# Design review: a minibinder against an ABM domain-containing protein

The starting design was a helical minibinder of 81 residues, modelled against a bacterial ABM domain-containing protein. All structures and binding effects described here came from computation, not measurement.

Target sequence: MILRLWRTRIVLARESEYQRFANERSLPMFRSQSGFLGLYFSGSGEERVVVTVWTSGSAAEALEVSPTYLSTVAAIQEQGFLRPPQSVEVLEIQGTTFPT

Starting design: SELVRKLREKFREVARLAREGKISPEEFYDFLLELAKSAKSAKSEEEAIEIARIFRAALQVLWENLPNEVAVEITKKLAEQ

Predicted complex (target, then binder):
Amino acid sequence: MILRLWRTRIVLARESEYQRFANERSLPMFRSQSGFLGLYFSGSGEERVVVTVWTSGSAAEALEVSPTYLSTVAAIQEQGFLRPPQSVEVLEIQGTTFPT
Amino acid sequence: SELVRKLREKFREVARLAREGKISPEEFYDFLLELAKSAKSAKSEEEAIEIARIFRAALQVLWENLPNEVAVEITKKLAEQ
């Protein structure tokens, strides 16, 4: 399984706009992707991290050229509440555990 | 692969021109479209992954170096392909 971390800063005063976009636009977009397994929307202060989990490296990287992803990228950038820097990390999941 | 090497070389040149303000929006779009098509038609899963990573890097250069309205337009145009 693959862990993909997308990082950005945001205009903190517009945090609620970011959260709405994440829930109403980004989440449906991710759910539509082949090989998508789940996500965490996370952050602290001005920092935001969207953690997504994928079945394979090819599934995670196919997102990058996906029309619905590109449309979502254009839409979120157009809002104007994102601040640089932005980055993507793609990591192999080597183990998991959750409390019962 | 030879294709991945050529695309990386072209990426380095496109990125340099973008940072210098010497690339047109049309030239940038054409390169991004070439990358997206190459990733979808790749001969192996490994090649597709490598090209998609170049595409992601190029898209980030677009957003960092061209005016926001131009970058939005290019990204929307790519989404229609």

Helices 3 and 4 of the binder supplied most of the interface. On helix 3, R53 formed a salt bridge with target E61, R56 paired with target E61 and E64, and F55 lay against target E64, V65 and L70. Helix 4 followed the target helix from L70 to E78, meeting it with binder residues V72, T75, K76 and A79. From helix 2, K40 reached target V65.

Each step mutated the parent, meaning the best design up to that point.

## Helix 3 and the target's glutamates

Step 1 evaluated L59R, at a helix 3 leucine that only grazed target L70. The resulting design was predicted to bind more tightly and became the parent. R59 rested against target L70 and formed a salt bridge with target E64, while binder V72 gained contact with target Q77. Arginine probably suited this mixed surface because it offers both a long nonpolar stem and a polar tip.

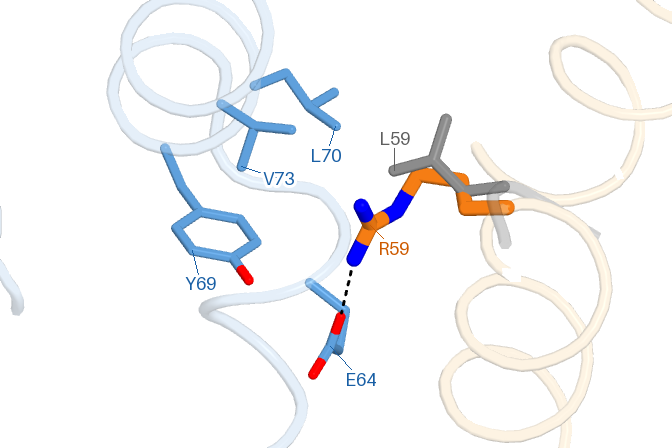
L59R beside target E64, Y69, L70 and V73, with the old side chain in gray, the new one in orange and target residues in blue. Dashes in these pictures mark polar contacts in a single prediction; the text follows the consensus of the predictions, so the two can differ.

Step 2 made I49S, replacing an isoleucine that covered target G57, S58 and E61. The mutation seemed to leave predicted affinity intact, and the parent was retained. S49 touched only target E61. Binder R53 also settled against that glutamate, and K40 left target V65. The isoleucine's broader coverage apparently contributed little.

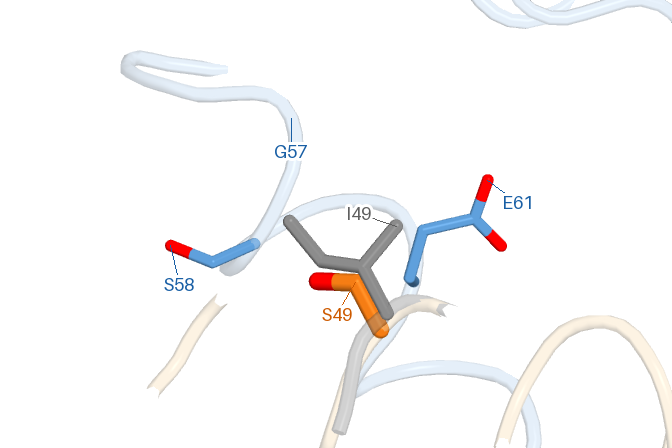
I49S with target G57, S58 and E61.

## Around target L70 and E61

Step 3 placed A79E near the end of helix 4, where alanine sat against target L70 and S71. Once it was introduced, the design became a far weaker binder in the prediction and was set aside. E79 hydrogen-bonded to target S71, but neither it nor binder R59 kept contact with target L70. A larger, charged side chain probably disrupted a close fit that the new hydrogen bond could not make up for.

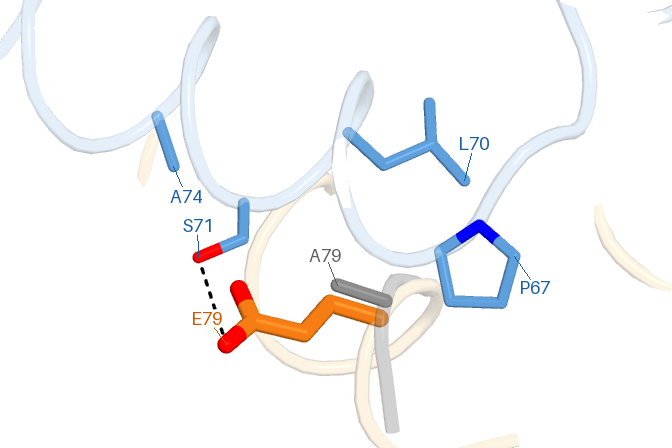
A79E with target P67, L70, S71 and A74.

Step 4 combined E45Y/F55V/Q60V on helix 3. E45 had touched target S58, F55 had spanned target E64, V65 and L70, and Q60 had hydrogen-bonded to the backbone of target Q86. The computed effect was a far looser hold, so the parent stayed. Y45 met target G57, V55 scarcely reached target E64, and V60 touched target Q86 without the hydrogen bond. Binder R53 also lost its salt bridge. Removing the broad aromatic ring was a plausible cause, although the mutations were not tested separately.

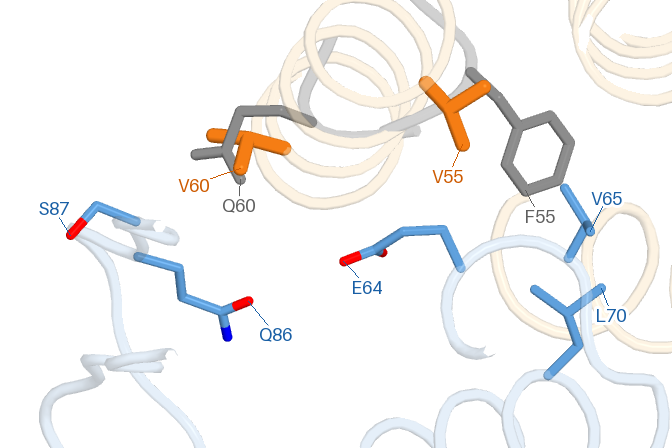
F55V and Q60V with target E64, V65, L70, Q86 and S87.

Step 5 evaluated R53K, at an arginine paired with target E61. The result was predicted to bind about as tightly as the parent, which was kept. K53 made no lasting contact with the target. That salt bridge therefore looked dispensable, perhaps because binder R56 already engaged the same glutamate.

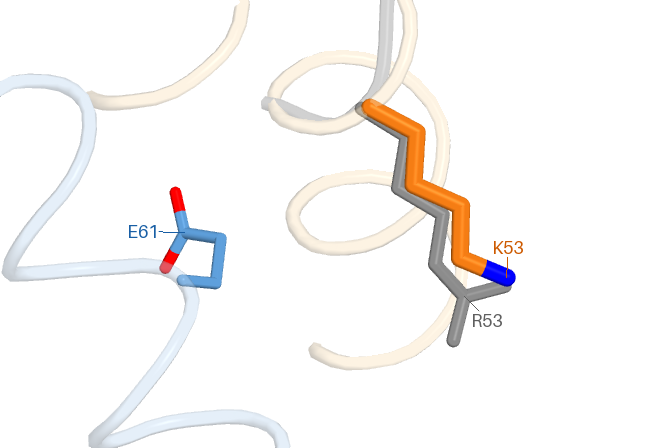
R53K with target E61.

Step 6 introduced A36F/R56V/R59F. On helix 2, A36 had only brushed target V65. R56 had paired with target E61 and E64 and touched target V88, while R59 had engaged target E64 and L70. The set seemed to diminish predicted affinity greatly and was dropped. F36 reached target V65 and L70, and F59 met target L70 and V73, but V56 merely rested on target E64. The new nonpolar contacts probably could not compensate for stripping positive partners from the target's glutamates, even with the like-charge approach to target R4 gone.

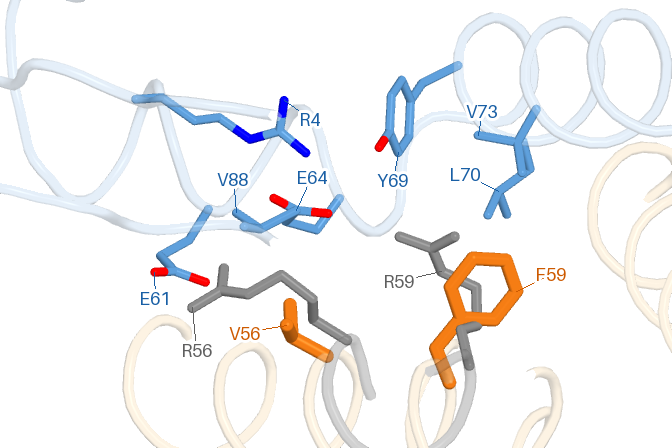
R56V and R59F with target R4, E61, E64, Y69, L70, V73 and V88.

## Helix 2 and target V65

Step 7 made A36E/A39V/A79L. Both helix 2 alanines had been at the fringe of target V65, and A79 had fitted against target L70 and S71. With these mutations in place, modelled binding became much weaker, and they were not kept. V39 gained contact with target V65 and L79 extended to target P67, while E36 hardly engaged and binder K40 lost its contact. Extra bulk at position 79 or a charge beside nonpolar residues could have been responsible, but the contacts did not settle it.

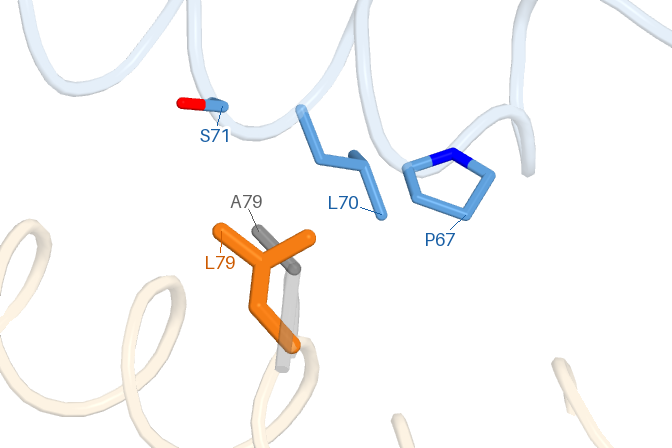
A79L with target P67, L70 and S71.

Step 8 combined L7F/K40R/W63I. L7, on helix 1, had no stable target contact, K40 had leaned on target V65, and W63, on helix 3, had lain against target Q77. The computed effect was a tighter hold, and this design became the parent, carrying L59R with it.

R40 hydrogen-bonded to the backbone of target V65, and binder A36 and A39 closed against the same valine. I63 only skimmed target Q86, binder N68 gained a hydrogen bond to target Q77, and F7 stayed out of the interface. Binder R59 lost its salt bridge with target E64. Better seating of helix 2 and the new bond from helix 4 may have outweighed that loss, though no single mutation could be credited.

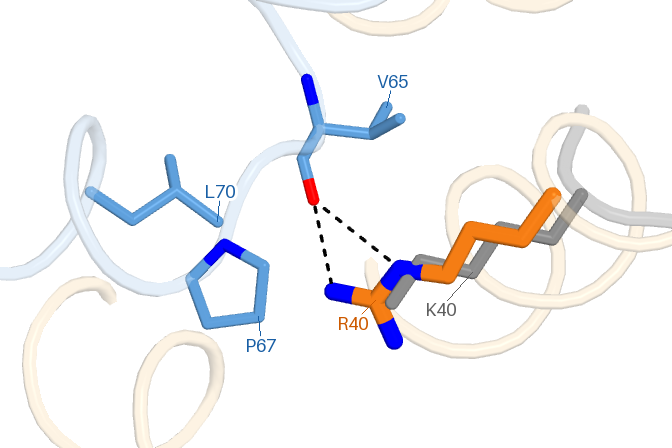
K40R with target V65, P67 and L70.

## The middle of helix 3

Step 9 evaluated E45T/I49G/R59W. E45 had touched target S58, I49 had covered target G57, S58 and E61, and R59 had rested on target L70. The resulting design was expected to bind about as well as the parent and was not adopted. T45 and G49 made only glancing contact, and binder R56 lost its pairing with target E61. W59 reached target V73, Q77 and Q86. The large ring may have offset losses elsewhere, or those losses may have mattered little.

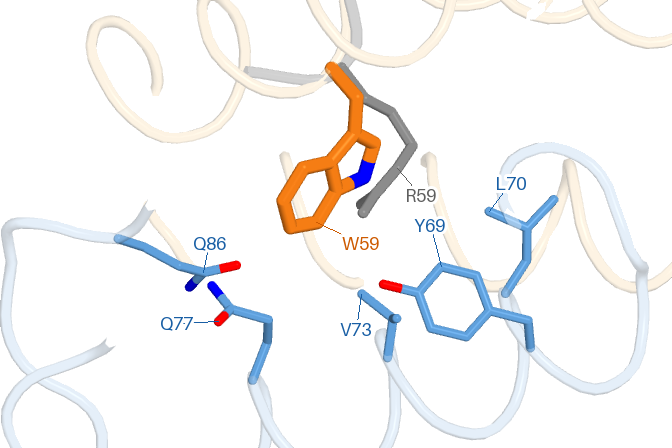
R59W with target Y69, L70, V73, Q77 and Q86.

Step 10 introduced I49N/R53K/F55W. I49 had lain across target G57, S58 and E61, R53 had paired with target E61, and F55 had covered target E64, V65 and L70. The combination appeared to reduce predicted affinity sharply, leaving the parent in place. N49 touched only target E61, and K53 disengaged. W55 kept the phenylalanine's partners and added a hydrogen bond to the backbone of target E64, yet binder A39 and R59 lost their contacts. Since I49S and R53K had each been tolerated earlier, suspicion fell on the larger ring, which may have pushed its neighbours off the target.

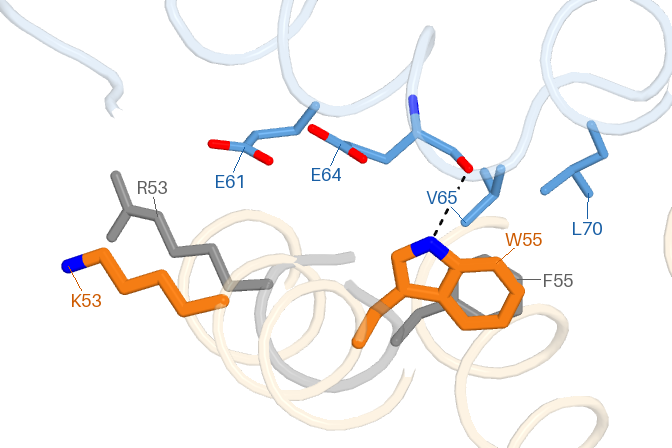
F55W and R53K with target E61, E64, V65 and L70.

## The rim of the interface and helix 1

Step 11 made E45D/N68H/L78Y. E45 had touched target S58. On helix 4, N68 had hydrogen-bonded to target Q77, and L78 had just reached target L70. Once mutated, the design became a much weaker predicted binder and was discarded. D45 kept its contact, but H68 lost the hydrogen bond. Y78 lay against target L70 and bonded to the backbone of target V65, while binder R40 lost its own bond there and A39 drew away. The tyrosine may have competed with helix 2 for the same site.

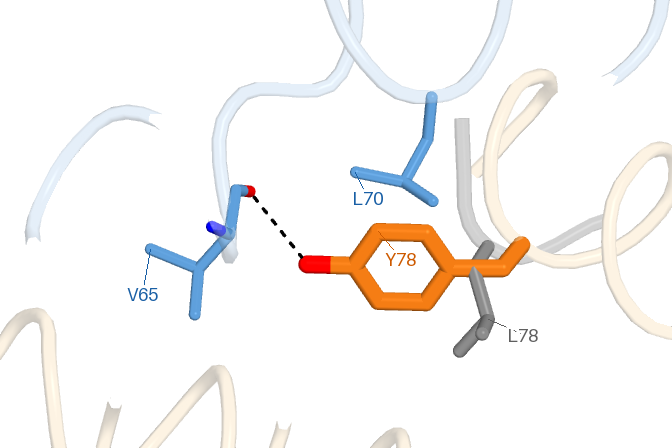
L78Y with target V65 and L70.

Step 12 combined E45D/I49M/N68S. E45 had met target S58, I49 had covered target G57, S58 and E61, and N68 had bonded to target Q77. The modelled hold was neither tighter nor looser, and the parent stood. M49 preserved the isoleucine's contacts, whereas D45 and S68 only grazed their partners. This suggested that neither E45D nor the loss of the N68 hydrogen bond was enough to explain step 11.

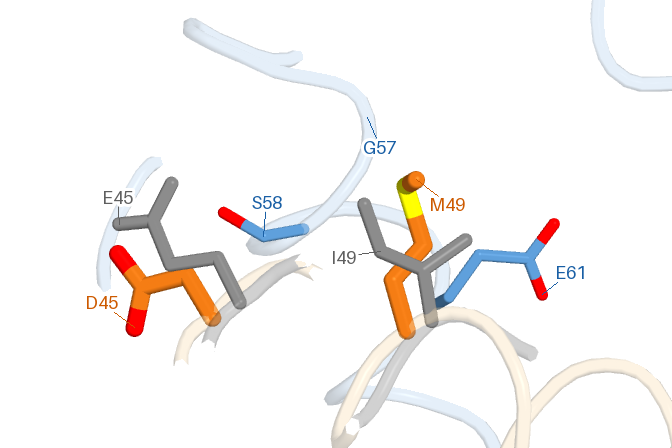
I49M and E45D with target G57, S58 and E61.

Step 13 evaluated R8K, at a helix 1 arginine with no persistent target contact. The result was predicted to be as tight a binder as the parent, which remained unchanged. K8 did not engage the target either, so exchanging one positive residue for another here probably left the interface undisturbed.

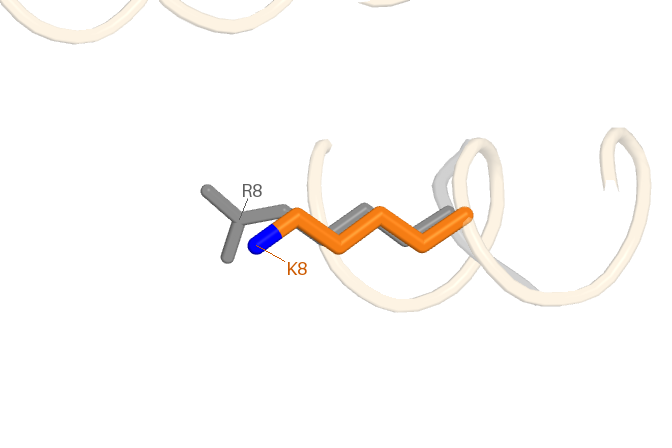
R8K, with no target residue near enough to be drawn.

## Helices 3 and 4 along the target's helical face

Step 14 introduced E45L/V72K/L78I. E45 had touched target S58, V72 had sat against target Q77 and E78, and L78 had brushed target L70. The mutations seemed to lower computed affinity greatly and were not carried forward. L45 and I78 made only marginal contact. K72 kept the valine's partners without forming a salt bridge to target E78, and binder N68 lost its hydrogen bond. These modest contact changes did not explain so large a drop.

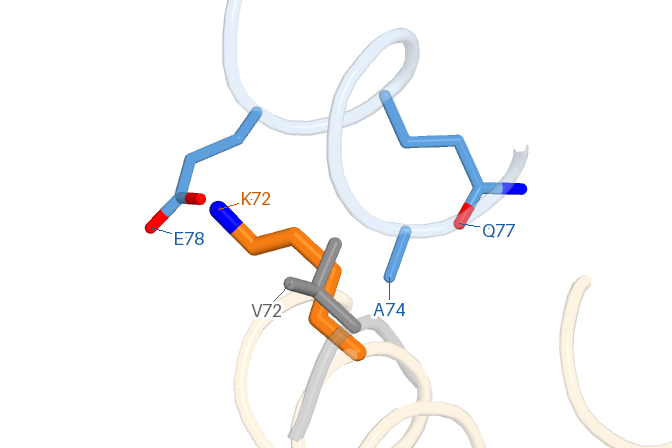
V72K with target A74, Q77 and E78.

Step 15 made F55V/R59K/L78M. F55 had spanned target E64, V65 and L70, R59 had leaned on target L70, and L78 had grazed it. With the set introduced, predicted binding became far weaker, and the parent was kept. K59 formed a salt bridge with target E64, and both K59 and M78 contacted target L70, but V55 retained only target V65. As in step 4, a large loss accompanied F55V, strengthening the inference that the ring was hard to replace.

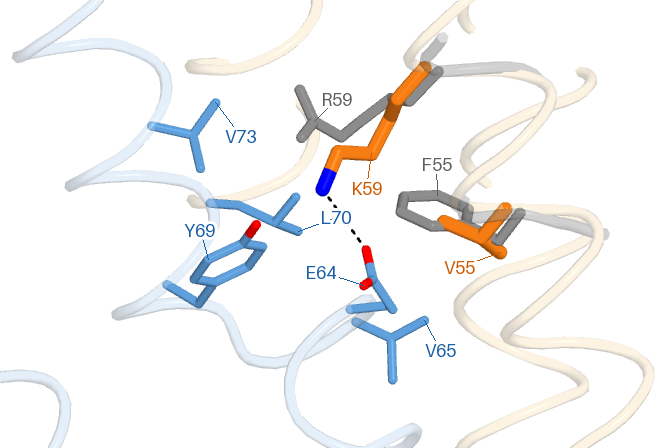
R59K and F55V with target E64, V65, Y69, L70 and V73.

Step 16 combined R59H/I63L/A79P. R59 had rested on target L70, I63 had skimmed target Q86, and A79 had fitted against target L70 and S71. The computed effect was a looser hold, and the set was dropped. H59 hardly reached target L70 and V73, L63 met target Q77, and P79 touched target P67 and L70 but no longer S71. Proline, which lacks a backbone amide hydrogen, may have distorted the end of helix 4. The shorter reach at position 59 may also have contributed.

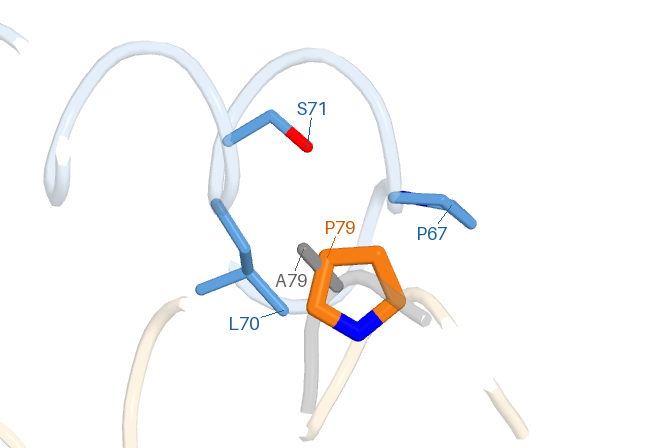
A79P with target P67, L70 and S71.

Step 17 evaluated E26K/A52K/R59L. E26, on helix 2, had no stable target contact, A52 had sat against target E61, and R59 had touched target L70. The resulting design was predicted to bind more loosely than the parent and did not replace it. K26 stayed uninvolved, K52 spread over target E61, A62 and V65, and L59 only grazed target L70. Binder E64 gained a hydrogen bond to the backbone of target Q86, but binder A36, A39 and R40 all lost their contacts with target V65. The lysine may have crowded out helix 2, and R59L also reversed the mutation favored in step 1.

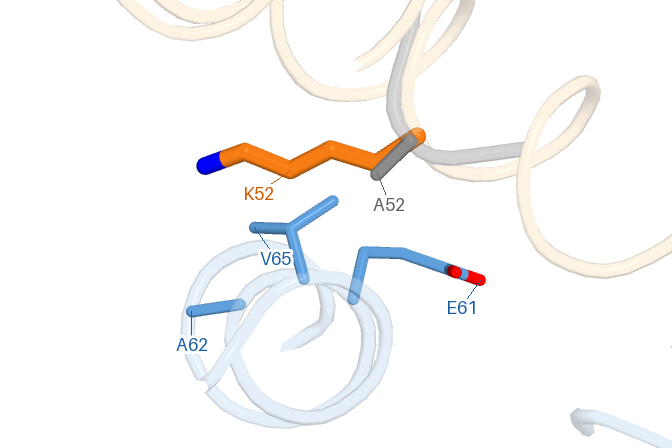
A52K with target E61, A62 and V65.

Step 18 introduced R53H/V72Y/A79Y. R53 had paired with target E61, V72 had touched target Q77 and E78, and A79 had met target L70 and S71. The combination seemed to diminish predicted affinity severely and was set aside. H53 scarcely reached target E61, Y72 lay on target A74 and E78, and Y79 covered target P67, L70 and S71. Binder N68 lost its hydrogen bond, and K76 lost its salt bridge with target E78. The bulky rings probably kept helix 4 from seating closely.

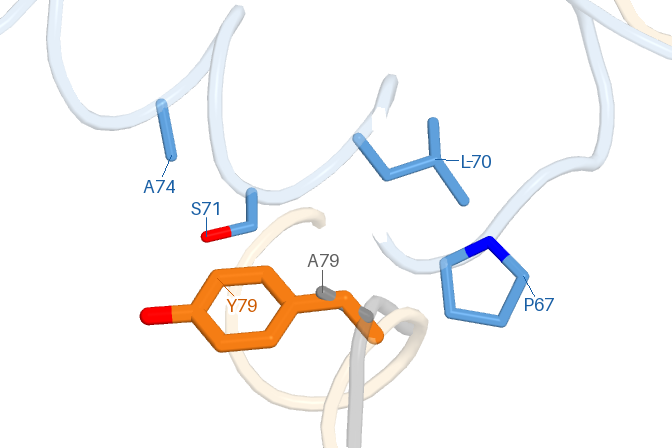
A79Y with target P67, L70, S71 and A74.

## The interface as a whole

The best design was the one from step 8, carrying L7F/K40R/L59R/W63I. It was predicted to bind more tightly than the start, and its interface was modelled with confidence.

Final design: SELVRKFREKFREVARLAREGKISPEEFYDFLLELAKSARSAKSEEEAIEIARIFRAARQVLIENLPNEVAVEITKKLAEQ

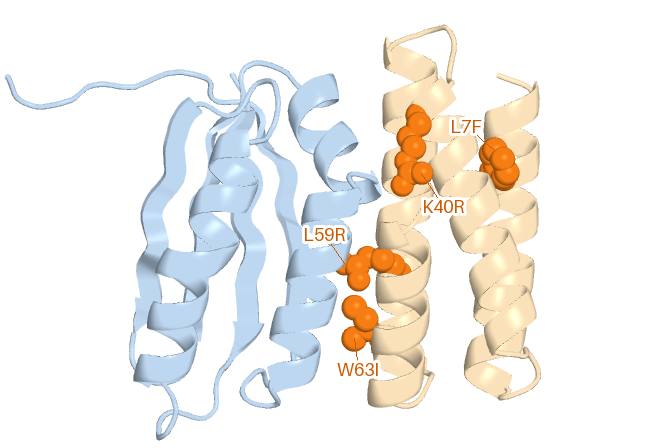
The whole final complex, with the target in pale blue, the binder in pale orange and the side chains that differ from the start as orange spheres.

The predictions favored a binder that covered target V65 and L70 closely and offered positive charge to target E61 and E64. On helix 3, that meant phenylalanine at 55 and arginine at 56, although both were changed only in combinations. Arginine at 59 was the only gain isolated by a single mutation, and tryptophan there was tolerated in one set. On helix 2, the favored arrangement had alanines at 36 and 39, with R40 bonding to the target backbone. Helix 4 fared best with compact side chains at 72 and 79, alongside T75 and the salt bridge from K76.

Binder positions 8, 45, 49, 53 and 68 each accepted at least one substitution with little predicted effect. The clearest thing to avoid was replacing A79, since every design that did so was predicted to bind more weakly. Valine or tryptophan at 55, long or bulky residues at 52 and 72, and replacements for L78 also appeared only in disfavored combinations. Several of those designs added hydrogen bonds or a salt bridge, so the predictions favored preserving the close fit around target V65 and L70 over adding polar contacts at its expense.